The target was the ABM domain-containing protein from Paenibacillus: MFVKMYIYHVNLTRIAEYEKIMERADKLYKRYVNYELFYMESEEDPGKFIEVQTYASEELYEIGHKLINKDPEFMDLYQSFEAVLAPHNKEIHEETLRDH

The starting nanobody, numbered sequentially along its chain: QVQLVESGGGLVQAGGSLRLACIASGRTSSLYAMAWFRQAPGKEREFVAAIRWSDGSTYYGESVKGRFTISRDNAKNTVYLQMNRLKPEDTAVYFCAAQLFYYSTQDDEEDYIFWGQGTQVTVSS

Co-folded model of the target and the binder:
């Protein structure tokens, strides 16, 4: 199992918009790759989200993302996602994980 | 949106040096890597060099290894390509590109979603 984890802060006034963006992103990704998406907000740090994507293998992740990159809807989704990040903390922390 | 602007191209004699810059503007916090590709007349675009944003790891095409150095300036969101001992076969349009997603390799142009307009480098014999 190949896992991607992302940690970022969403603008507190735009969380409903973020949720719609995540729904659109999930539909787009599932056109090209079998994966599962989970995301959670921190209780201790309102607006901090942890996003987890799971793939059966690294190869499936890479093949899927090559196709997603070519889909014109992806750029619009990415711009929308960037727009809802917290204005003073736009950093996205990324980790790649595998099971043992 | 990320925009990439190349600069520093031009005409140089063989054996000379040139330094290219690529300035990334906009929402650059999510970029994973930046790279240079080049395309000579009548040839396919080829990988030149890449630098990974998270750890600064660098990658080079075989034809430029040892002559070119990729580096970044964290304060300015700028990536440089220092090109030394230039040869006529280095003549090409040089493109800056940026990678949004993690990939295990850095030399595949299909993995880069943002692209600059390119800058011409001409090496005279």
């Amino acid at each position: 199992m190949f896992v991607k984890m992302y940690i970022y802060h969403v603008n507190l006034t735009r969380i409903a918009e973020y949720e719609k963006i995540m729904e659109r992103a999930d539909k787009l990704y599932k056109r090209y790759v079998n994966y599962e998406l989970f995301y959670m907000e921190s209780e201790e740090d309102p607006g901090k989200f942890i996003e987890v994507q799971t793939y059966a293998s690294e190869e499936l992740y890479e093949i899927g993302h090559k196709l997603i990159n070519k889909d014109p809807e992806f750029m619009d989704l990415y711009q929308s996602f960037e727009a809802v990040l917290a204005p003073h903390n736009k950093e996205i922390h990324e980790e790649t994980l595998r099971d043992h | 949106q990320v925009q990439l602007v190349e600069s520093g191209g031009g005409l140089v004699q063989a054996g000379g040096s040139l330094r290219l810059a690529c300035i990334a503007s906009g929402r650059t916090s999510s970029l994973y890597a930046m790279a240079w590709f080049r395309q000579a007349p009548g040839k396919e675009r080829e990988f030149v060099a890449a630098i990974r944003w998270s750890d600064g790891s660098t990658y080079y095409g075989e034809s430029v290894k040892g002559r070119f150095t990729i580096s970044r300036d964290n304060a300015k969101n700028t990536v440089y390509l220092q090109m030394n001992r230039l040869k006529p076969e280095d003549t090409a349009v040089y493109f800056c590109a940026a990678q949004l997603f993690y990939y295990s390799t850095q030399d595949d142009e299909e993995d880069y979603i943002f692209w600059g307009q390119g800058t011409q480098v001409t090496v005279s014999s």

All structures and binding effects described here were calculated, and none was observed in an experiment.

The first design made the swaps S29→K in CDR1 and D111→L in CDR3, and computed binding went up sharply. The starting nanobody had no reliable placement on the target, but now L111 rested against target K66, while K29 made no lasting contact. Leucine may suit the hydrocarbon stem of that lysine, although neither swap was tested alone. This design became the template for further swaps.

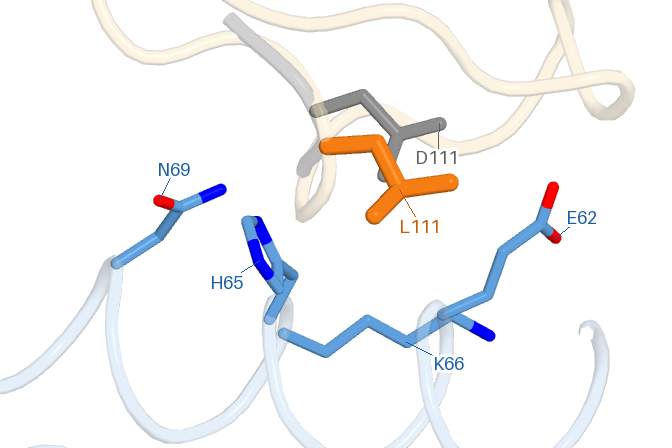
D111→L near target E62, H65, K66 and N69, with the old side chain gray, the new one orange and target residues blue. Here and below, any dashes link polar atoms that lie close in one sampled model; the text goes by what most predictions agree on, which may be fewer bonds.

With Y102→F, Y103→Q and F114→G, all in CDR3, predicted affinity decreased steeply. In the template, Y102 hydrogen-bonded to the backbone of the site's Y61 and E94 or through its own, and touched target T96. Y103 lay against target Y61, E62 and H65, hydrogen-bonding to the histidine, and F114 covered target M75. The variant could not be placed reliably, perhaps because it gave up so much aromatic surface.

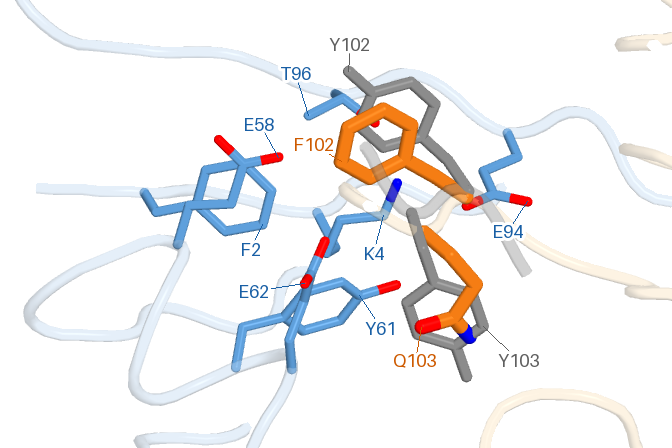
Y102→F and Y103→Q, overlaid on the template's pose, near target Y61, E62, E94 and T96.

Y102→Q with Y103→R also sent computed binding far down. No dependable complex emerged. Glutamine and arginine can form hydrogen bonds, but their flexible chains were probably poor substitutes for the tyrosine rings around target Y61.

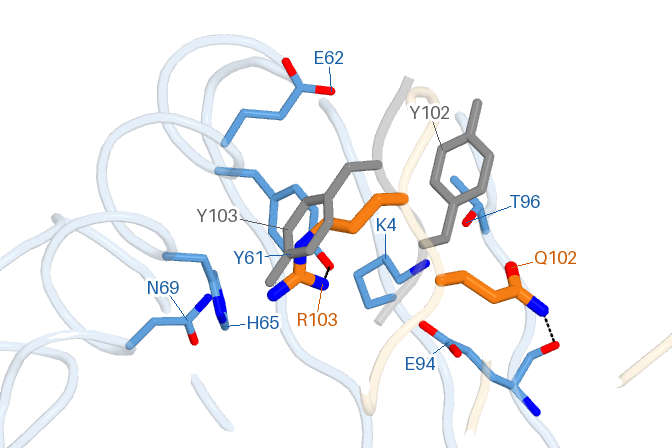
Y102→Q and Y103→R near target Y61, E62, H65 and E94.

Pairing S104→E with L111→D in CDR3 decreased predicted affinity greatly. S104 had hydrogen-bonded to target E58 and E62, so a glutamate there would plausibly be repelled. The second swap also removed the leucine beside target K66, and either could explain why the binding position became uncertain.

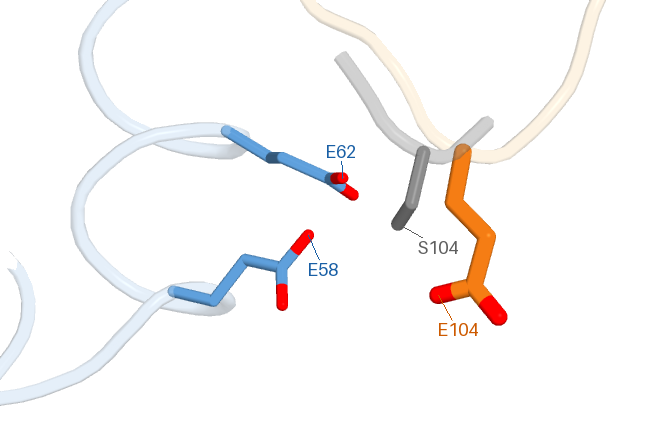
S104→E beside target E58 and E62.

After T105→V and D108→Y in CDR3, computed binding went down a long way. T105 had made backbone and side-chain hydrogen bonds with target E62, and D108 a salt bridge with target K66. Valine lacks threonine's hydroxyl and tyrosine lacks aspartate's charge, which may be why the nanobody no longer settled into a clear position.

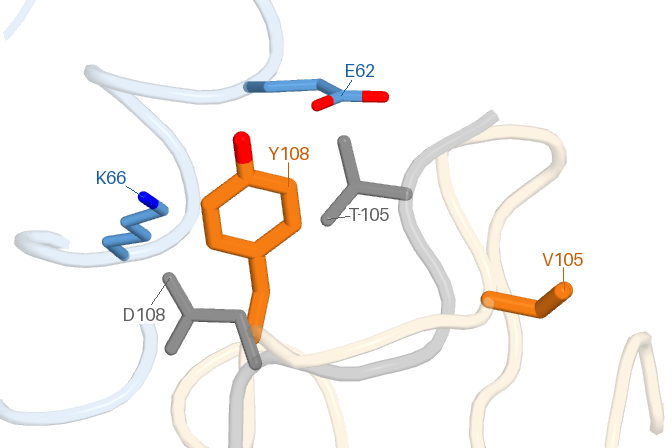
T105→V and D108→Y, overlaid on the template's pose, near target E62 and K66.

Y103→S alone produced a large decrease in predicted affinity. Serine hydrogen-bonded to target E62, but the ring's contacts with target Y61 and H65 vanished. Nearby, binder S104 lost its bond to target E58 and T105 its bonds to E62, and new contacts from binder Y102 to target F2 and E58 did not compensate. The ring seemed both to cover the helix and to position its neighbors in the loop.

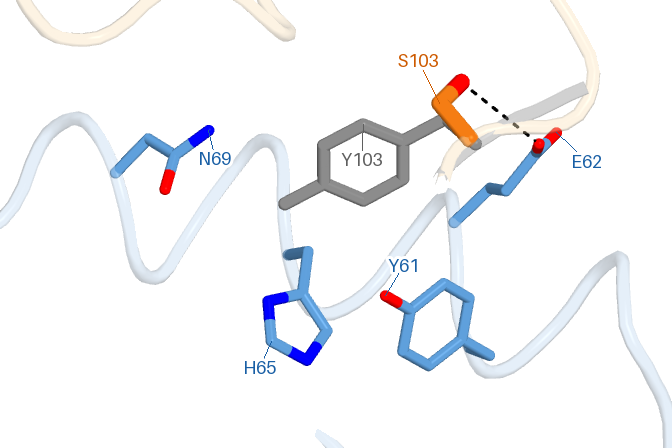
Y103→S near target Y61, E62, H65 and N69.

L100→I in CDR3 left computed binding essentially unchanged, and the template kept its leucine. That leucine touched target F74 and Y78; isoleucine reached only Y78, while binder D108 drew closer to target K66. This aromatic patch apparently tolerated a reshaped hydrophobic side chain of the same size.

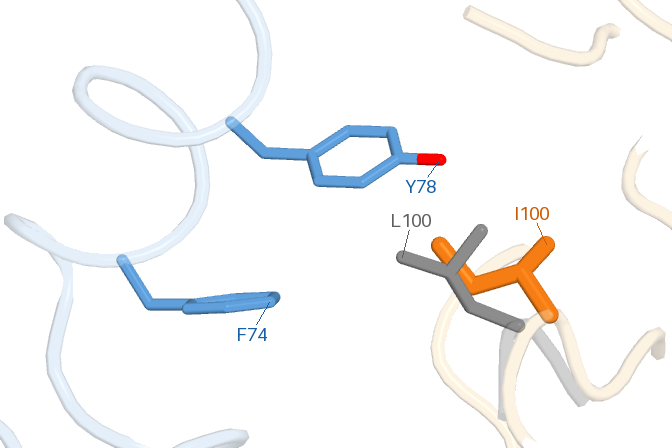
L100→I beside target F74 and Y78.

Predicted affinity decreased when R27→Y in CDR1 was combined with L100→I and F101→L. Tyrosine kept the arginine's contacts with target E82 and K90 but could not form its salt bridge to E82. F101 had nestled among target Y6, H65, F74 and Y78, whereas leucine met only H65. Binder S30 gained a hydrogen bond to target Y78, and Y102 lost one to target E94. Since L100→I alone had been neutral, the lost charge and ring were the likelier causes.

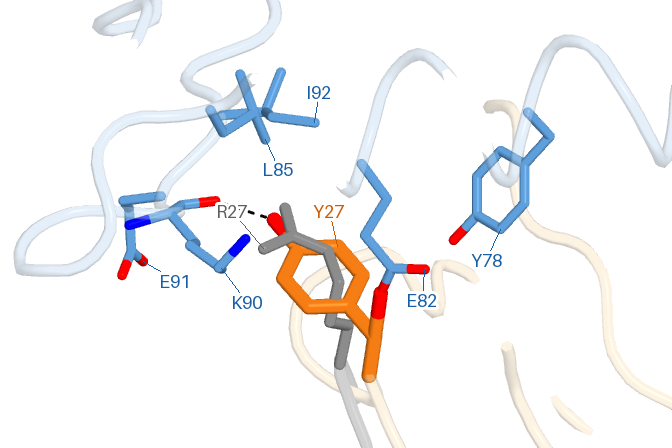
R27→Y near target Y78, E82 and K90.

The combination Y102→D, T105→S and L111→D drove computed binding steeply down. No trustworthy arrangement remained to inspect. Serine preserved a hydroxyl at 105, but D102 would have brought negative charge toward target E94, and the leucine against target K66 was gone again, so the blame could not be assigned.

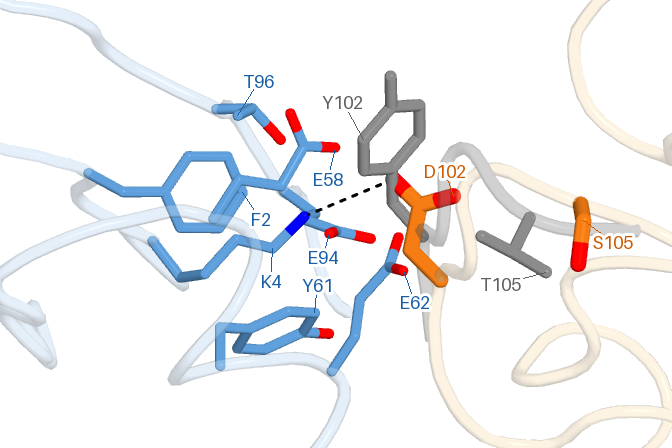
Y102→D and T105→S near target Y61, E62 and E94.

For F101→S with S104→T, the decrease in predicted affinity was large. S101 only grazed target Y6, Y61 and E94, leaving the aromatic pocket mostly empty. T104 kept a hydrogen bond to target E58 and the backbone bond to E62, though not the side-chain bond to E62. Losing the phenylalanine probably mattered more.

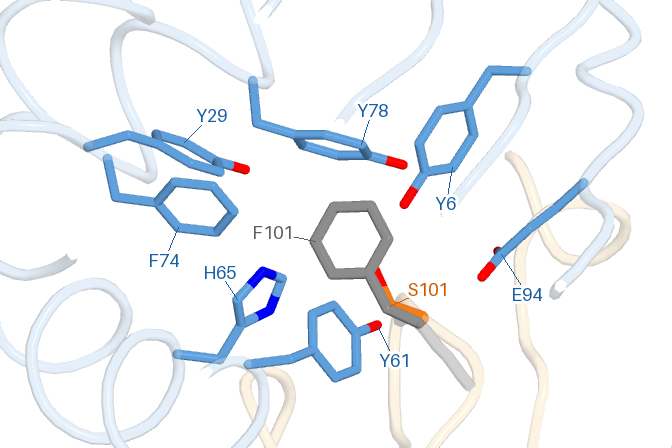
F101→S among target Y6, H65, F74 and Y78.

Computed binding went down with the single CDR3 swap I113→M. Isoleucine had touched target N69, F74 and M75, and methionine kept the first two but missed M75. A compact, branched side chain appeared to fit here better than a long, flexible one.

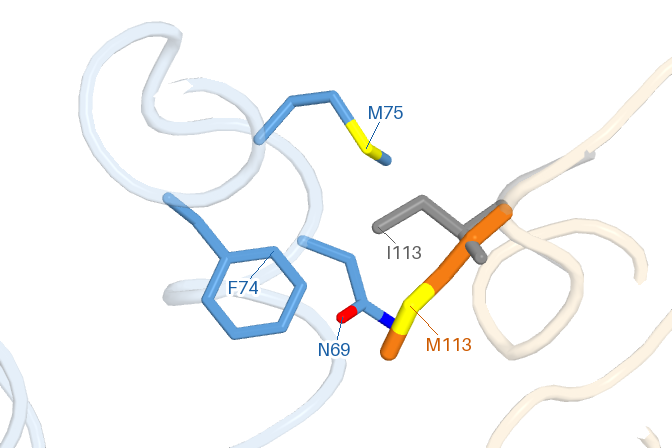
I113→M beside target N69, F74 and M75.

A design carrying Y102→F, Y103→D and Y112→F showed greatly decreased predicted affinity. Binder Y112 had only brushed target N69, but the other tyrosines were central, and the complex became uncertain. Aspartate at 103 removed the ring and would have put an acid beside target E62, a plausible double penalty.

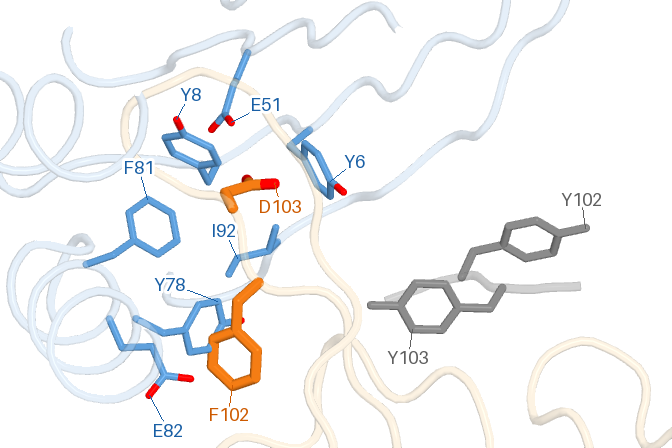
Y102→F and Y103→D, overlaid on the template's pose, with target Y6, Y8, Y78 and F81.

S104→K increased predicted affinity. Lysine gave up the serine's side-chain hydrogen bonds, lay along target E58 and kept the backbone bond to target E62. Binder Y102 gained a hydrogen bond to E58, while binder Q1 lost one to target E82. No salt bridge appeared, but positive charge probably suited this acidic patch, consistent with the earlier drop in the design containing E104. This became the template.

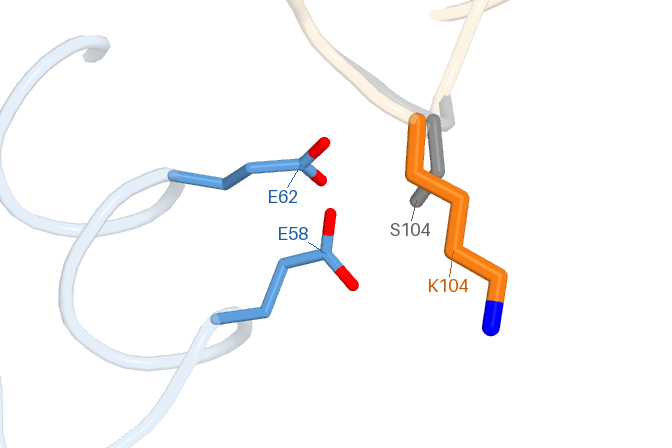
S104→K beside target E58 and E62.

Computed binding went up with Y32→K in CDR1, W53→R in CDR2 and F114→Y in CDR3. Y32 had hardly reached target E94, whereas K32 formed a salt bridge with it. Position 53 had no persistent contact before or after, and Y114 covered target M75 as phenylalanine had. Binder Q1 and R27 regained hydrogen bonds to target E82 and K90, respectively, and Y102 lost its bond to target E58. The salt bridge was an attractive but unisolated explanation, and all three swaps entered the template.

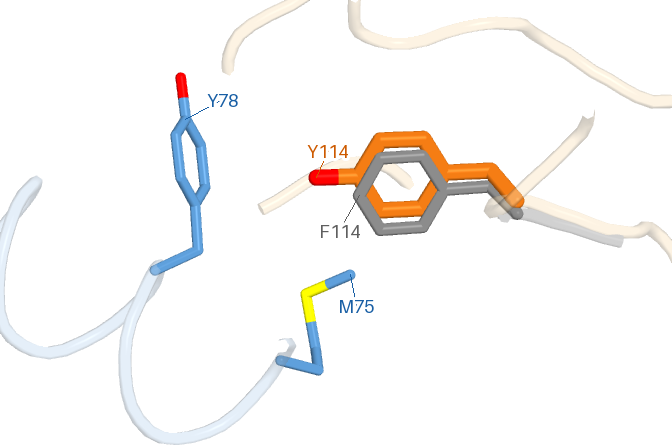
F114→Y near target M75 and Y78.

Together, F101→K, I113→V and Y114→W decreased predicted affinity sharply. V113 and W114 kept their predecessors' contacts, but K101 retained only target H65 and F74, losing Y6, Y78 and E94. Binder Y103 also lost its hydrogen bond to H65, and L111 its contact with target E62. A charged chain in the largely aromatic pocket was the likeliest problem.

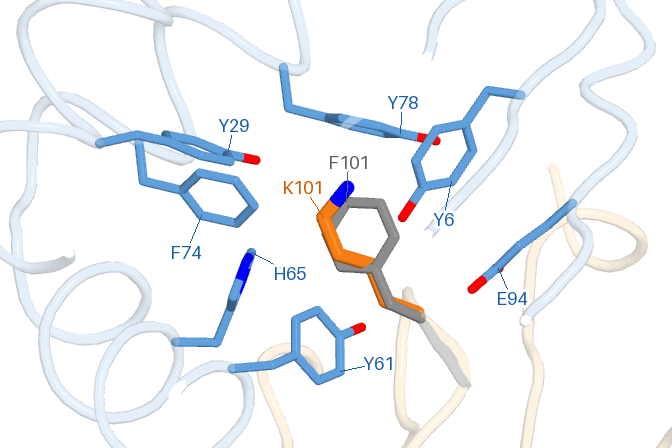
F101→K among target Y6, H65, F74, Y78 and E94.

With L100→F, D108→L and L111→M, computed binding went far down. The nanobody's placement became unreliable. Phenylalanine may have crowded target F74 and Y78, L108 could not preserve the salt bridge to target K66, and methionine may have fitted against target E62 and K66 less snugly than leucine.

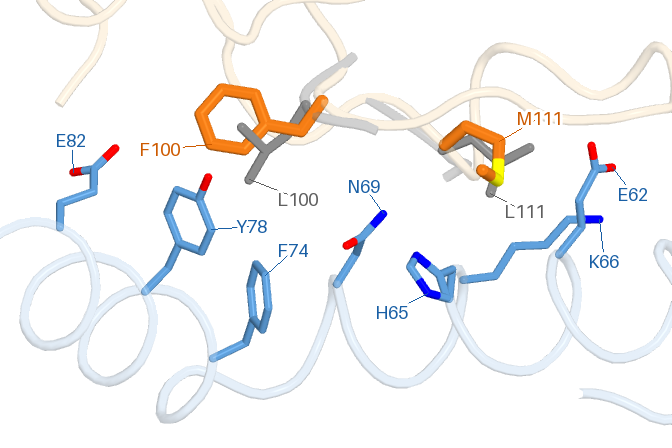
L100→F and L111→M, overlaid on the template's pose, near target E62, K66, F74 and Y78.

The best design carried S29→K, Y32→K, W53→R, S104→K, D111→L and F114→Y, with a confidently modelled interface and far higher predicted affinity than the start: QVQLVESGGGLVQAGGSLRLACIASGRTKSLKAMAWFRQAPGKEREFVAAIRRSDGSTYYGESVKGRFTISRDNAKNTVYLQMNRLKPEDTAVYFCAAQLFYYKTQDDEELYIYWGQGTQVTVSS

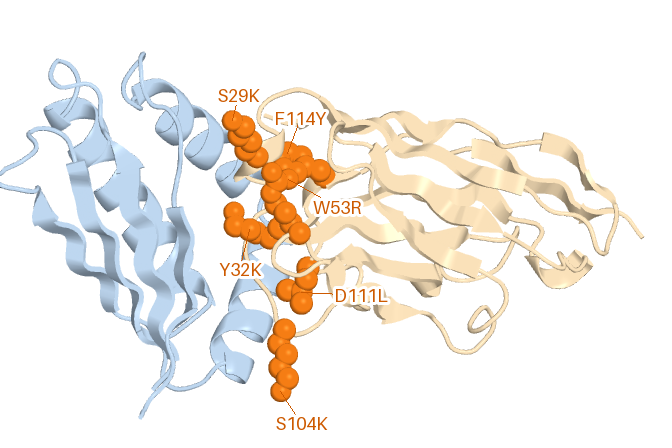
The whole final complex, with the target pale blue, the binder pale orange and side chains that differ from the start as orange spheres.

The predictions favored an interface carried by CDR3 and centered on aromatic rings: phenylalanine at binder 101 among target Y6, H65, F74 and Y78, and tyrosine at 103 against target Y61, E62 and H65. Tyrosine also remained at 102, though it was never swapped alone. Around this core, the preferred designs had leucine or isoleucine at 100, leucine at 111, isoleucine at 113 and an aromatic ring at 114 over target M75.

At the edges, the predictions favored complementary charges and hydrogen bonds. Binder R27, K32 and K104 faced target E82, E94 and E58, binder D108 and E110 paired with target K66 and K70, and binder T105 hydrogen-bonded to target E62. Most of these were not tested individually. The patterns to avoid, by these calculations, were small or charged replacements for the central rings, acids at binder 102 to 104, methionine at 113, and swaps that broke the salt bridges.